Fitting a nanobody to the bacterial protein EV695_4011

A surface that mixes oily side chains with polar groups poses a chemical problem: a binder must cover the former without taking water from the latter and leaving them unpaired. This site on the bacterial UPF0250 protein EV695_4011 was such a surface, with tryptophan, valine and leucine on its strands, threonine and asparagine in a helix, and charged residues in its loops.

Target sequence: MTVQDEETLIEFPCEFPVKVMGAAIPEFHSAVDKIVKTHDPEYNPDQTKQNTSKTGKYVSLTLTIHAKDKPQLDALYQDLTNHELVVWAL

Starting nanobody: QLQLVESGGGLVQAGGSMRLSCAASGFSSNDAVGWHRQAPGKQRELVAKIGPGSTLYDDSVKGRFTISRDNTKNTVYLQMNSLKVEDTAVYYCAAQAMLRYYASLYWGQGTQVTVSS

Modelled complex:
């Protein structure tokens, strides 16, 4: 399935990188893992890359999502963005 | 067409109050909108964010700043109370259009806030 927006076509199914930023605390990691597993049962946390901000205050996680369609990916982004520990999901 | 336009900045005495506005044209009530600030020589940092179901504040502004949204005007506000000199920065509105598969953050041009002692 192809989804067209202003700049990019996404062809599903695909592996889709999602970058999530939040406070550098263990609860953030746990919250992200729980949300991701709800939407992507094949999620492998070993593929997730982590970068910590210069101040150590924030962390970003780059997730590899097995995206099967637009509704799944939309729901994942909505859940991540609505979580109180998530600053941005990109 | 997606656009963020900040307003309301200016000069204020320490201890004072100021309200910033972000006109978020083309964004919906489901889109997350937030404020970041950048002081001279520093990195742009989060101030506050409002999503459809939650708000988030940096610890440095909790209890002093309040983010709110008027969906009828597509406008997000930052009420800043008990301002300190260290709040001096360019304040940027940022937003993400969640339903477009843009994994990108949109930025406004910024509004200067200067807090004098």
């Amino acid at each position: 399935m192809t989804v067209q927006d202003e700049e990019t076509l996404i062809e599903f199914p695909c592996e889709f990188p999602v970058k999530v930023m939040g406070a550098a605390i263990p609860e953030f990691h746990s919250a992200v893992d729980k949300i991701v597993k709800t939407h992507d049962p094949e999620y492998n946390p070993d593929q997730t890359k982590q970068n910590t901000s210069k101040t150590g205050k924030y962390v970003s996680l780059t997730l590899t999502i097995h995206a099967k369609d637009k509704p799944q990916l939309d729901a994942l982004y909505q859940d991540l963005t609505n979580h109180e520990l998530v600053v941005w999901a990109l | 067409q997606l656009q963020l336009v900040e307003s309301g900045g200016g000069l204020v005495q320490a201890g004072g109050s100021m309200r910033l506005s972000c006109a978020a044209s083309g964004f919906s009530s489901n889109d997350a909108v937030g404020w970041h600030r950048q002081a001279p020589g520093k990195q742009r940092e989060l101030v506050a964010k409002i999503g459809p179901g939650s708000t988030l504040y940096d610890d440095s502004v909790k209890g002093r700043f309040t983010i709110s949204r008027d969906n009828t005007k597509n406008t997000v506000y930052l009420q800043m109370n008990s301002l300190k000199v260290e709040d001096t920065a360019v304040y940027y509105c940022a937003a993400q259009a969640m339903l477009r598969y843009y994994a990108s953050l949109y930025w406004g041009q910024g509004t200067q806030v200067t807090v004098s002692s």

All structures and binding effects here were computed, and only experiments could confirm them. Each step was compared with the baseline, the best design up to that point. Residues are numbered sequentially along each chain, not by an antibody scheme, and CDR1, CDR2 and CDR3 are the nanobody's binding loops.

Step 1. Mutating serine 54 to leucine in CDR2 left predicted affinity essentially unchanged. The serine had hydrogen bonded to the backbone of the target's Asn82, whereas leucine lay against Asn82, His83 and Glu84. The broader contact may have roughly repaid the lost bond. The starting design remained the baseline.

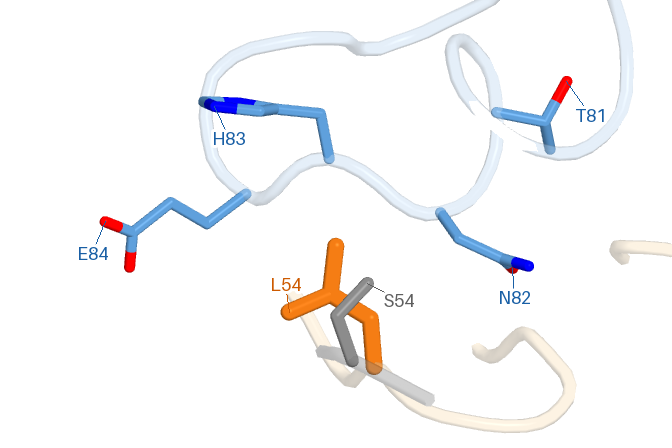
Serine 54 to leucine, with the old side chain in gray, the new one in orange and target residues Thr81, Asn82, His83 and Glu84 in blue. Dashes in these pictures mark polar contacts in a single prediction; the discussion ignores those that don't recur across predictions.

Step 2. Leucine 56 to phenylalanine in CDR2, together with glutamine 96 to tryptophan in CDR3, was predicted to weaken binding greatly. Leu56 had rested on the target's Leu85 and Val87, while Gln96 had touched target Trp88 and hydrogen bonded to the backbone of Ala89. The variant could not be placed reliably on the target. The larger rings may not have fitted, but neither mutation could be blamed separately, and both were dropped.

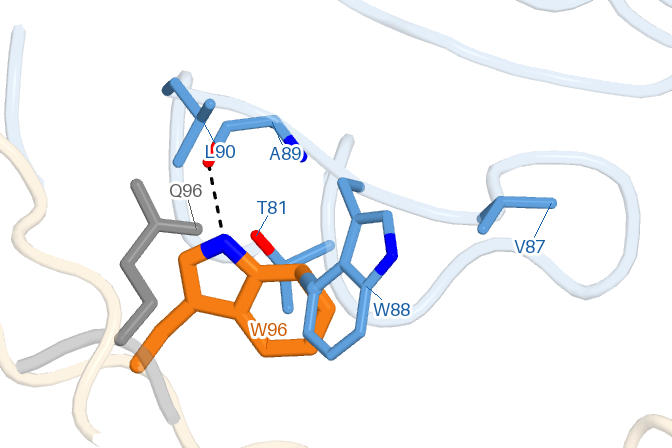
Glutamine 96 to tryptophan, with target residues Thr81, Val87, Trp88, Ala89 and Leu90.

Step 3. With glycine 51 to serine in CDR2, predicted affinity increased. Glycine had made no lasting contact, and serine only grazed the target's Thr81 and Asn82. Elsewhere, the binder's Met98 reached target Gln78, while its Leu56 lost touch with target Leu85. These small shifts did not clearly explain the gain, though replacing a flexible glycine may have steadied the loop. Ser51 joined the baseline.

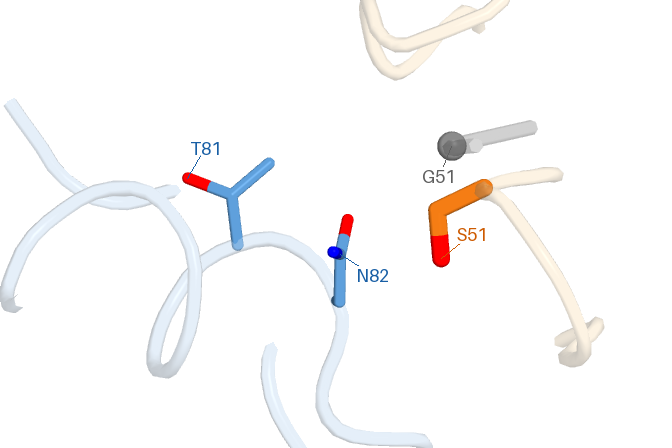
Glycine 51 to serine, beside the target's Thr81 and Asn82.

Step 4. Changing lysine 49 to serine in CDR2 was predicted to diminish binding. The lysine had hydrogen bonded to the target backbone at Thr81, Val86 and Val87, and had also leaned on Val87. No dependable model of the new complex emerged, but serine was probably too short to reach the carbonyl oxygens that lysine's amino group could bridge. Lys49 stayed.

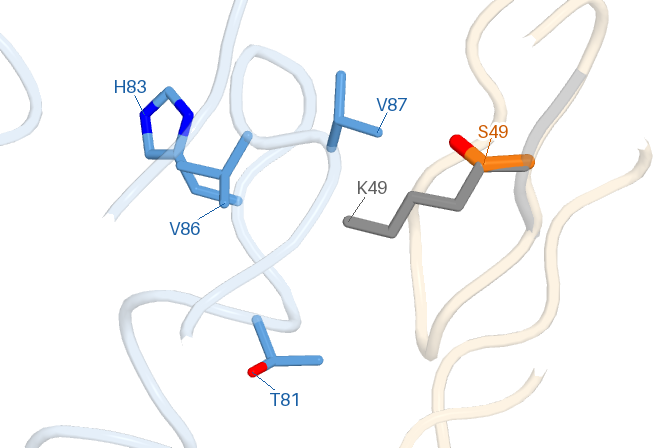
Lysine 49 to serine, with the variant overlaid on the earlier design's pose near target residues Thr81, His83, Val86 and Val87.

Step 5. Two CDR2 mutations, proline 52 to threonine and leucine 56 to lysine, together decreased predicted affinity. Pro52 had sat against the target's Asn82 and Leu56 against its Val87, and the variant's position was too uncertain to assign new contacts. A charge beside the nonpolar valine could have been costly, as could a change in loop shape. Neither mutation was kept.

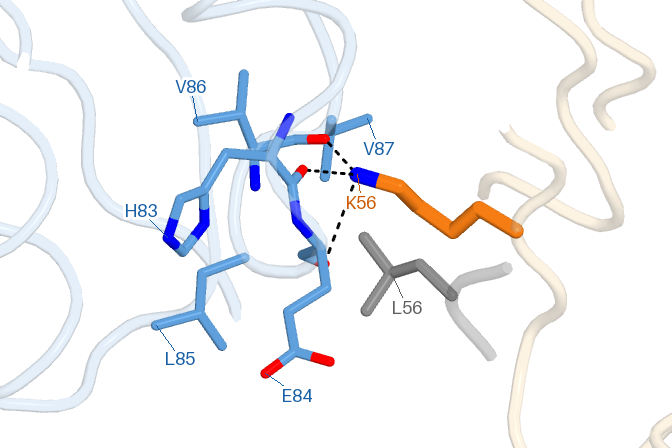
Leucine 56 to lysine, alongside the target stretch from His83 to Val87.

Step 6. Glycine 53 to lysine, also in CDR2, was predicted to strengthen binding. Where glycine had lacked a steady partner, lysine lay against the target's Asn82. The binder's nearby Ser51 also settled onto target Thr81 and formed a hydrogen bond with Asn82. The benefit therefore seemed to come from a closer fit to the helix, since no salt bridge appeared. This variant became the baseline.

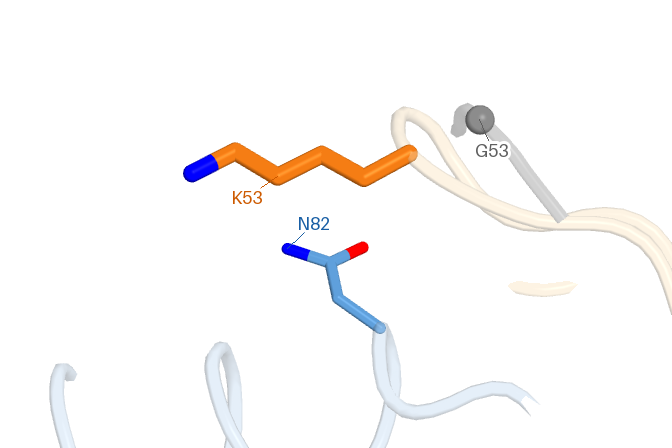
Glycine 53 to lysine, next to the target's Asn82.

Step 7. In CDR1, asparagine 30 to threonine and alanine 32 to glutamate brought a large decrease in predicted affinity. The backbone of Asn30 had hydrogen bonded to the target's Gln78, and Ala32 had touched its Trp88. The variant had no trustworthy bound structure. Forcing a longer, charged side chain against the tryptophan was a plausible cause, although the step did not isolate it. The baseline was unchanged.

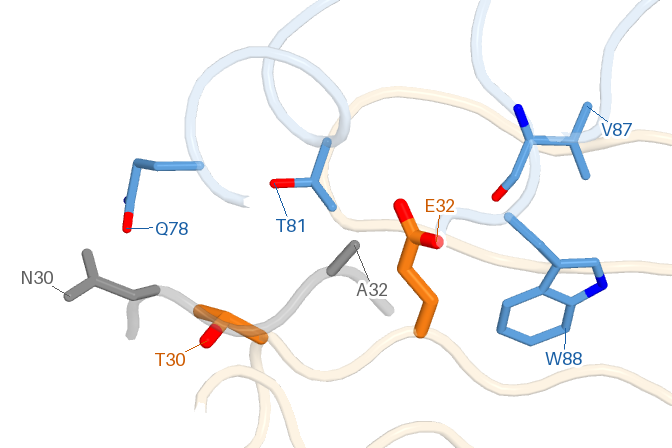
Alanine 32 to glutamate and asparagine 30 to threonine, with target residues Gln78, Thr81, Val87 and Trp88.

Step 8. Lysine 49 to leucine was predicted to weaken binding sharply. In this baseline, Lys49 hydrogen bonded to the target backbone at Thr81 and Val86 and pressed against Val87 and Trp88. Leucine's contacts could not be established, but its hydrocarbon side chain had no way to form those bonds. Together with the serine result, this suggested that the position needed both reach and a hydrogen bond donor. Lysine was retained.

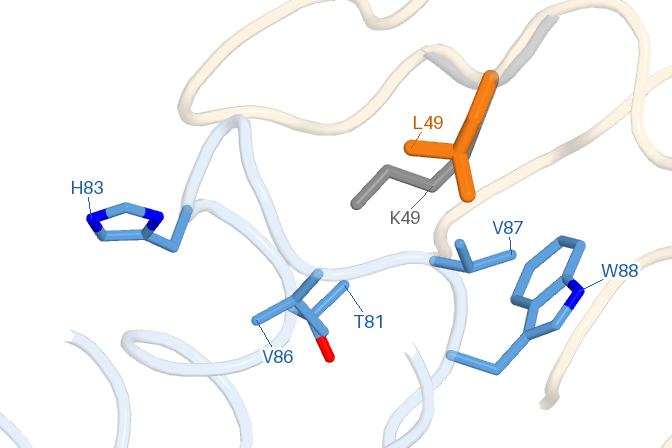
Lysine 49 to leucine, superimposed on the earlier design's pose among target residues Thr81, His83, Val86, Val87 and Trp88.

Step 9. Pairing alanine 94 to aspartate with glutamine 96 to tyrosine in CDR3 was predicted to diminish binding severely. Ala94 had adjoined the target's Trp88, while Gln96 had bonded to the backbone of target Ala89 and touched Leu90. How the variant would sit was unclear. Burying an acid beside tryptophan, or replacing a slim amide with a ring as in step 2, might each have hurt. Both mutations were discarded.

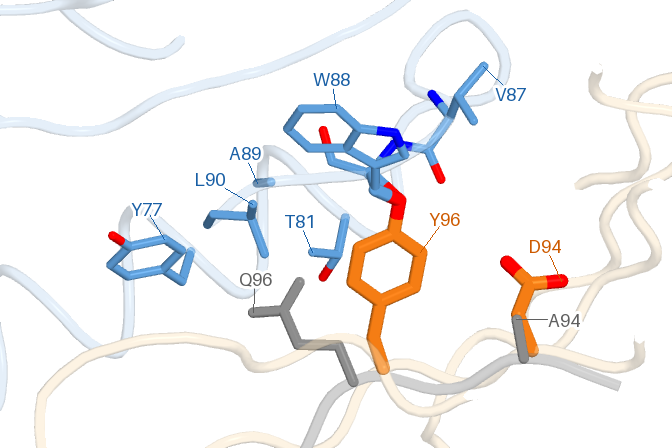
Glutamine 96 to tyrosine and alanine 94 to aspartate, with the target's Tyr77, Thr81 and Val87 through Leu90.

Step 10. After leucine 105 to phenylalanine in CDR3, predicted affinity decreased. Leucine had contacted the target's Trp88, and phenylalanine kept that contact while also reaching Leu90. The contacts did not explain the loss, a reminder that touching more of a target need not mean fitting it better. The baseline kept Leu105.

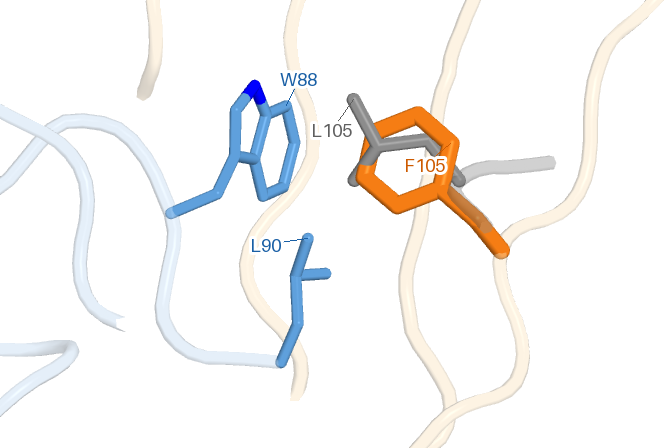
Leucine 105 to phenylalanine, beside the target's Trp88 and Leu90.

Step 11. Proline 52 to serine and serine 54 to alanine were jointly predicted to boost binding. Pro52 had by then only brushed the target's Gln78 and Asn82, whereas Ser52 hydrogen bonded to Asn82 through both backbone and side chain. Ala54 gave up serine's bond to the Asn82 backbone but stayed against target Glu84. Unlike proline, serine has a hydroxyl and a backbone NH, which could explain the gain, though neither mutation was tested alone. Both entered the baseline.

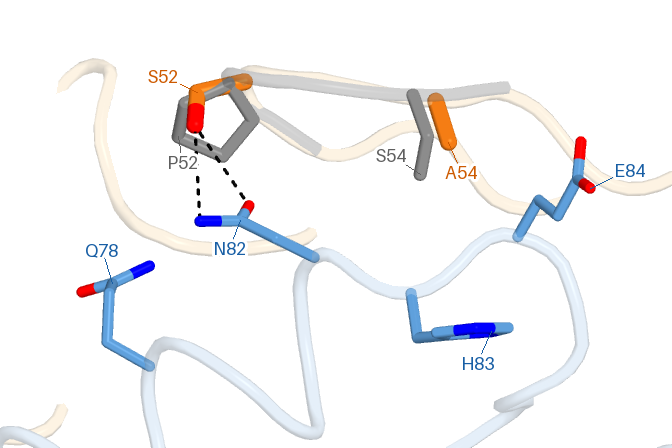
Serine 54 to alanine and proline 52 to serine, with target residues Gln78, Asn82, His83 and Glu84.

Step 12. Mutating leucine 56 to arginine was predicted to weaken binding. Leucine's contact with the target's Val87 gave way to a hydrogen bond with the Glu84 backbone. The binder's Lys49 and Lys53 gained bonds to target Val87 and Asn82, respectively, but its Asp58 lost one to target Tyr58. The new polar contacts apparently did not make up for that loss and the missing nonpolar cover on Val87. Leu56 stayed.

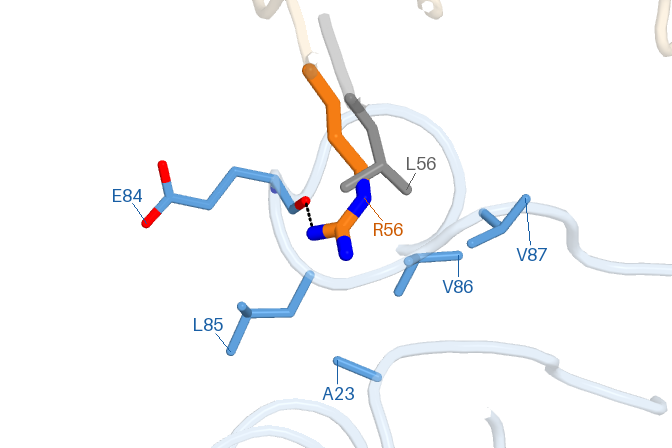
Leucine 56 to arginine, with target residues Ala23, Glu84, Leu85, Val86 and Val87.

Step 13. Valine 33 to methionine in CDR1, combined with alanine 54 to serine, increased predicted affinity. The restored Ser54 regained its hydrogen bond to the backbone of target Asn82 and still touched Glu84. Met33, like the valine, only skimmed target Trp88. In CDR3, Tyr101 gained contact with target Phe16, while Tyr102 left target Leu73 and Tyr77. The recovered bond may have helped, or methionine may have acted indirectly. Both mutations were carried forward.

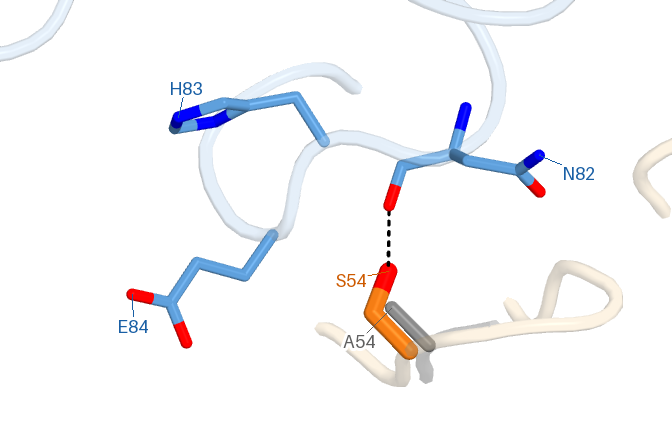
Alanine 54 to serine, near the target's Asn82, His83 and Glu84.

Step 14. Tyrosine 101 to glutamine in CDR3 was predicted to diminish binding. The tyrosine had nestled among the target's Thr8, Ile10, Phe12, Phe16 and Lys70, while glutamine found no stable partner. Other contacts shifted both ways: the binder's Met98 reached target Thr81, for example, as its Gln96 lost a hydrogen bond there. A broad aromatic ring probably suited this largely nonpolar patch better than a flexible amide. Tyr101 remained.

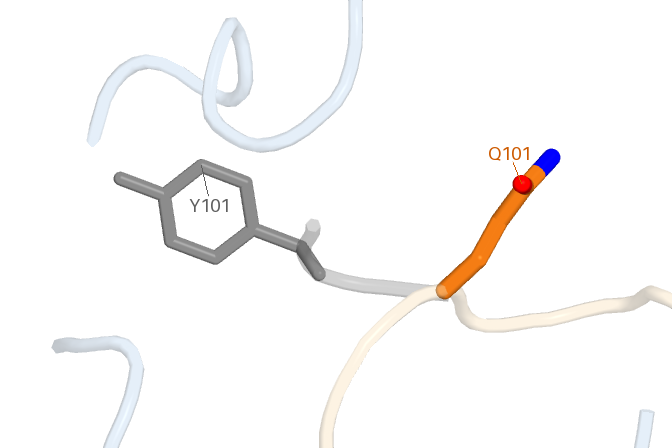
Tyrosine 101 to glutamine, with the old binder overlaid on the new pose and no target residues drawn.

Step 15. With aspartate 58 to serine in CDR2, predicted affinity decreased steeply. Aspartate had formed a salt bridge with the target's Lys57 and a hydrogen bond with its Tyr58. Serine, shorter and uncharged, made neither and scarcely reached the tyrosine. The binder's Met98 gained contact with target Thr81 and its Gln96 lost target Leu90, but the missing carboxylate was the likelier cause. The baseline kept Asp58.

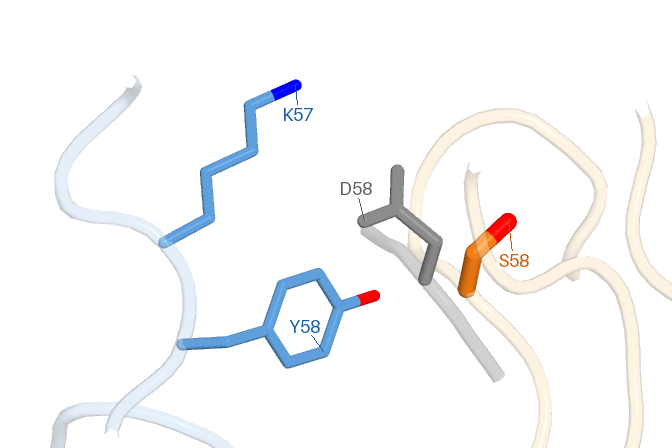
Aspartate 58 to serine, beside the target's Lys57 and Tyr58.

Step 16. Serine 51 to arginine, made with tyrosine 101 to proline, was predicted to weaken binding substantially. Ser51 had fitted against the target's Thr81 and Asn82, hydrogen bonding to the latter, and Tyr101 had covered the patch around target Phe12 and Phe16. The variant yielded no reliable arrangement. Arginine may have crowded the helix, and proline may have bent CDR3 as well as removing the aromatic ring, but their effects could not be separated. Neither was adopted.

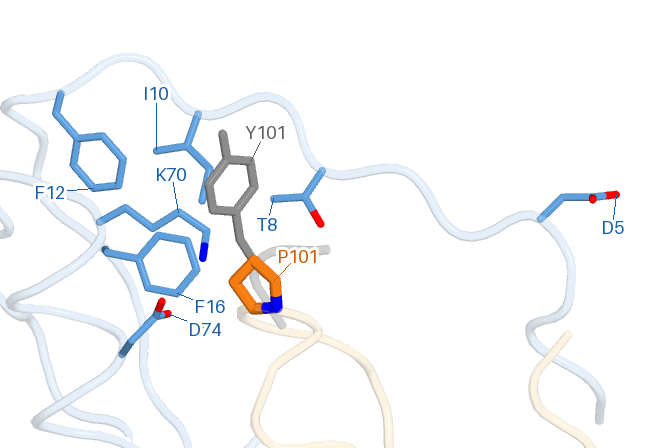
Tyrosine 101 to proline, with target residues including Thr8, Ile10, Phe12, Phe16 and Lys70.

The best design overall was the baseline from step 13, with far higher predicted affinity than the start and a confidently modelled interface. It differed from the start by valine 33 to methionine, glycine 51 to serine, proline 52 to serine and glycine 53 to lysine.

Final nanobody: QLQLVESGGGLVQAGGSMRLSCAASGFSSNDAMGWHRQAPGKQRELVAKISSKSTLYDDSVKGRFTISRDNTKNTVYLQMNSLKVEDTAVYYCAAQAMLRYYASLYWGQGTQVTVSS

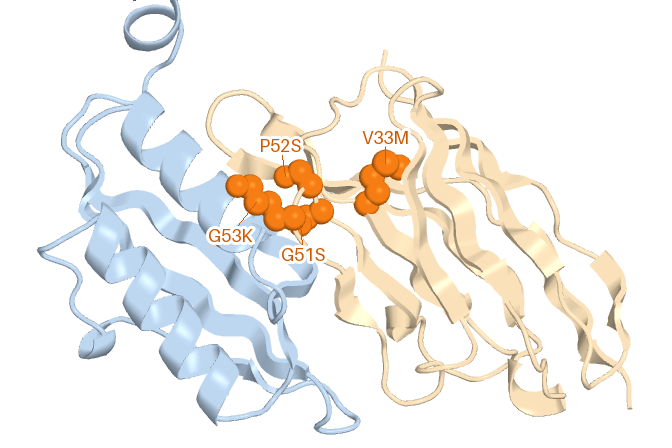
The whole final complex, with the target in pale blue, the binder in pale orange and the side chains that differ from the start as orange spheres.

For this target, the predictions favored a binder with two charged anchors: lysine at 49 to reach the target backbone, and aspartate at 58 to pair with the target's Lys57 and Tyr58. Around target Asn82, they favored small hydrogen bonding residues at binder positions 51 and 52, with lysine at 53, while 54 was more tolerant. Nonpolar surfaces were best served by the binder's Leu56 on target Val87, its Tyr101 on the Phe12 and Phe16 patch, and its Leu105 on Trp88. That tryptophan was also flanked by the binder's Ala32, Ala94 and Gln96, and hydrogen bonded to framework His36.

The predictions argued against removing either anchor or the aromatic ring at 101, putting a positive charge at 56, or enlarging 105 to phenylalanine. Acids at 32 or 94, aromatic rings at 56 or 96, and arginine at 51 also looked unfavorable, though that evidence came only from paired mutations.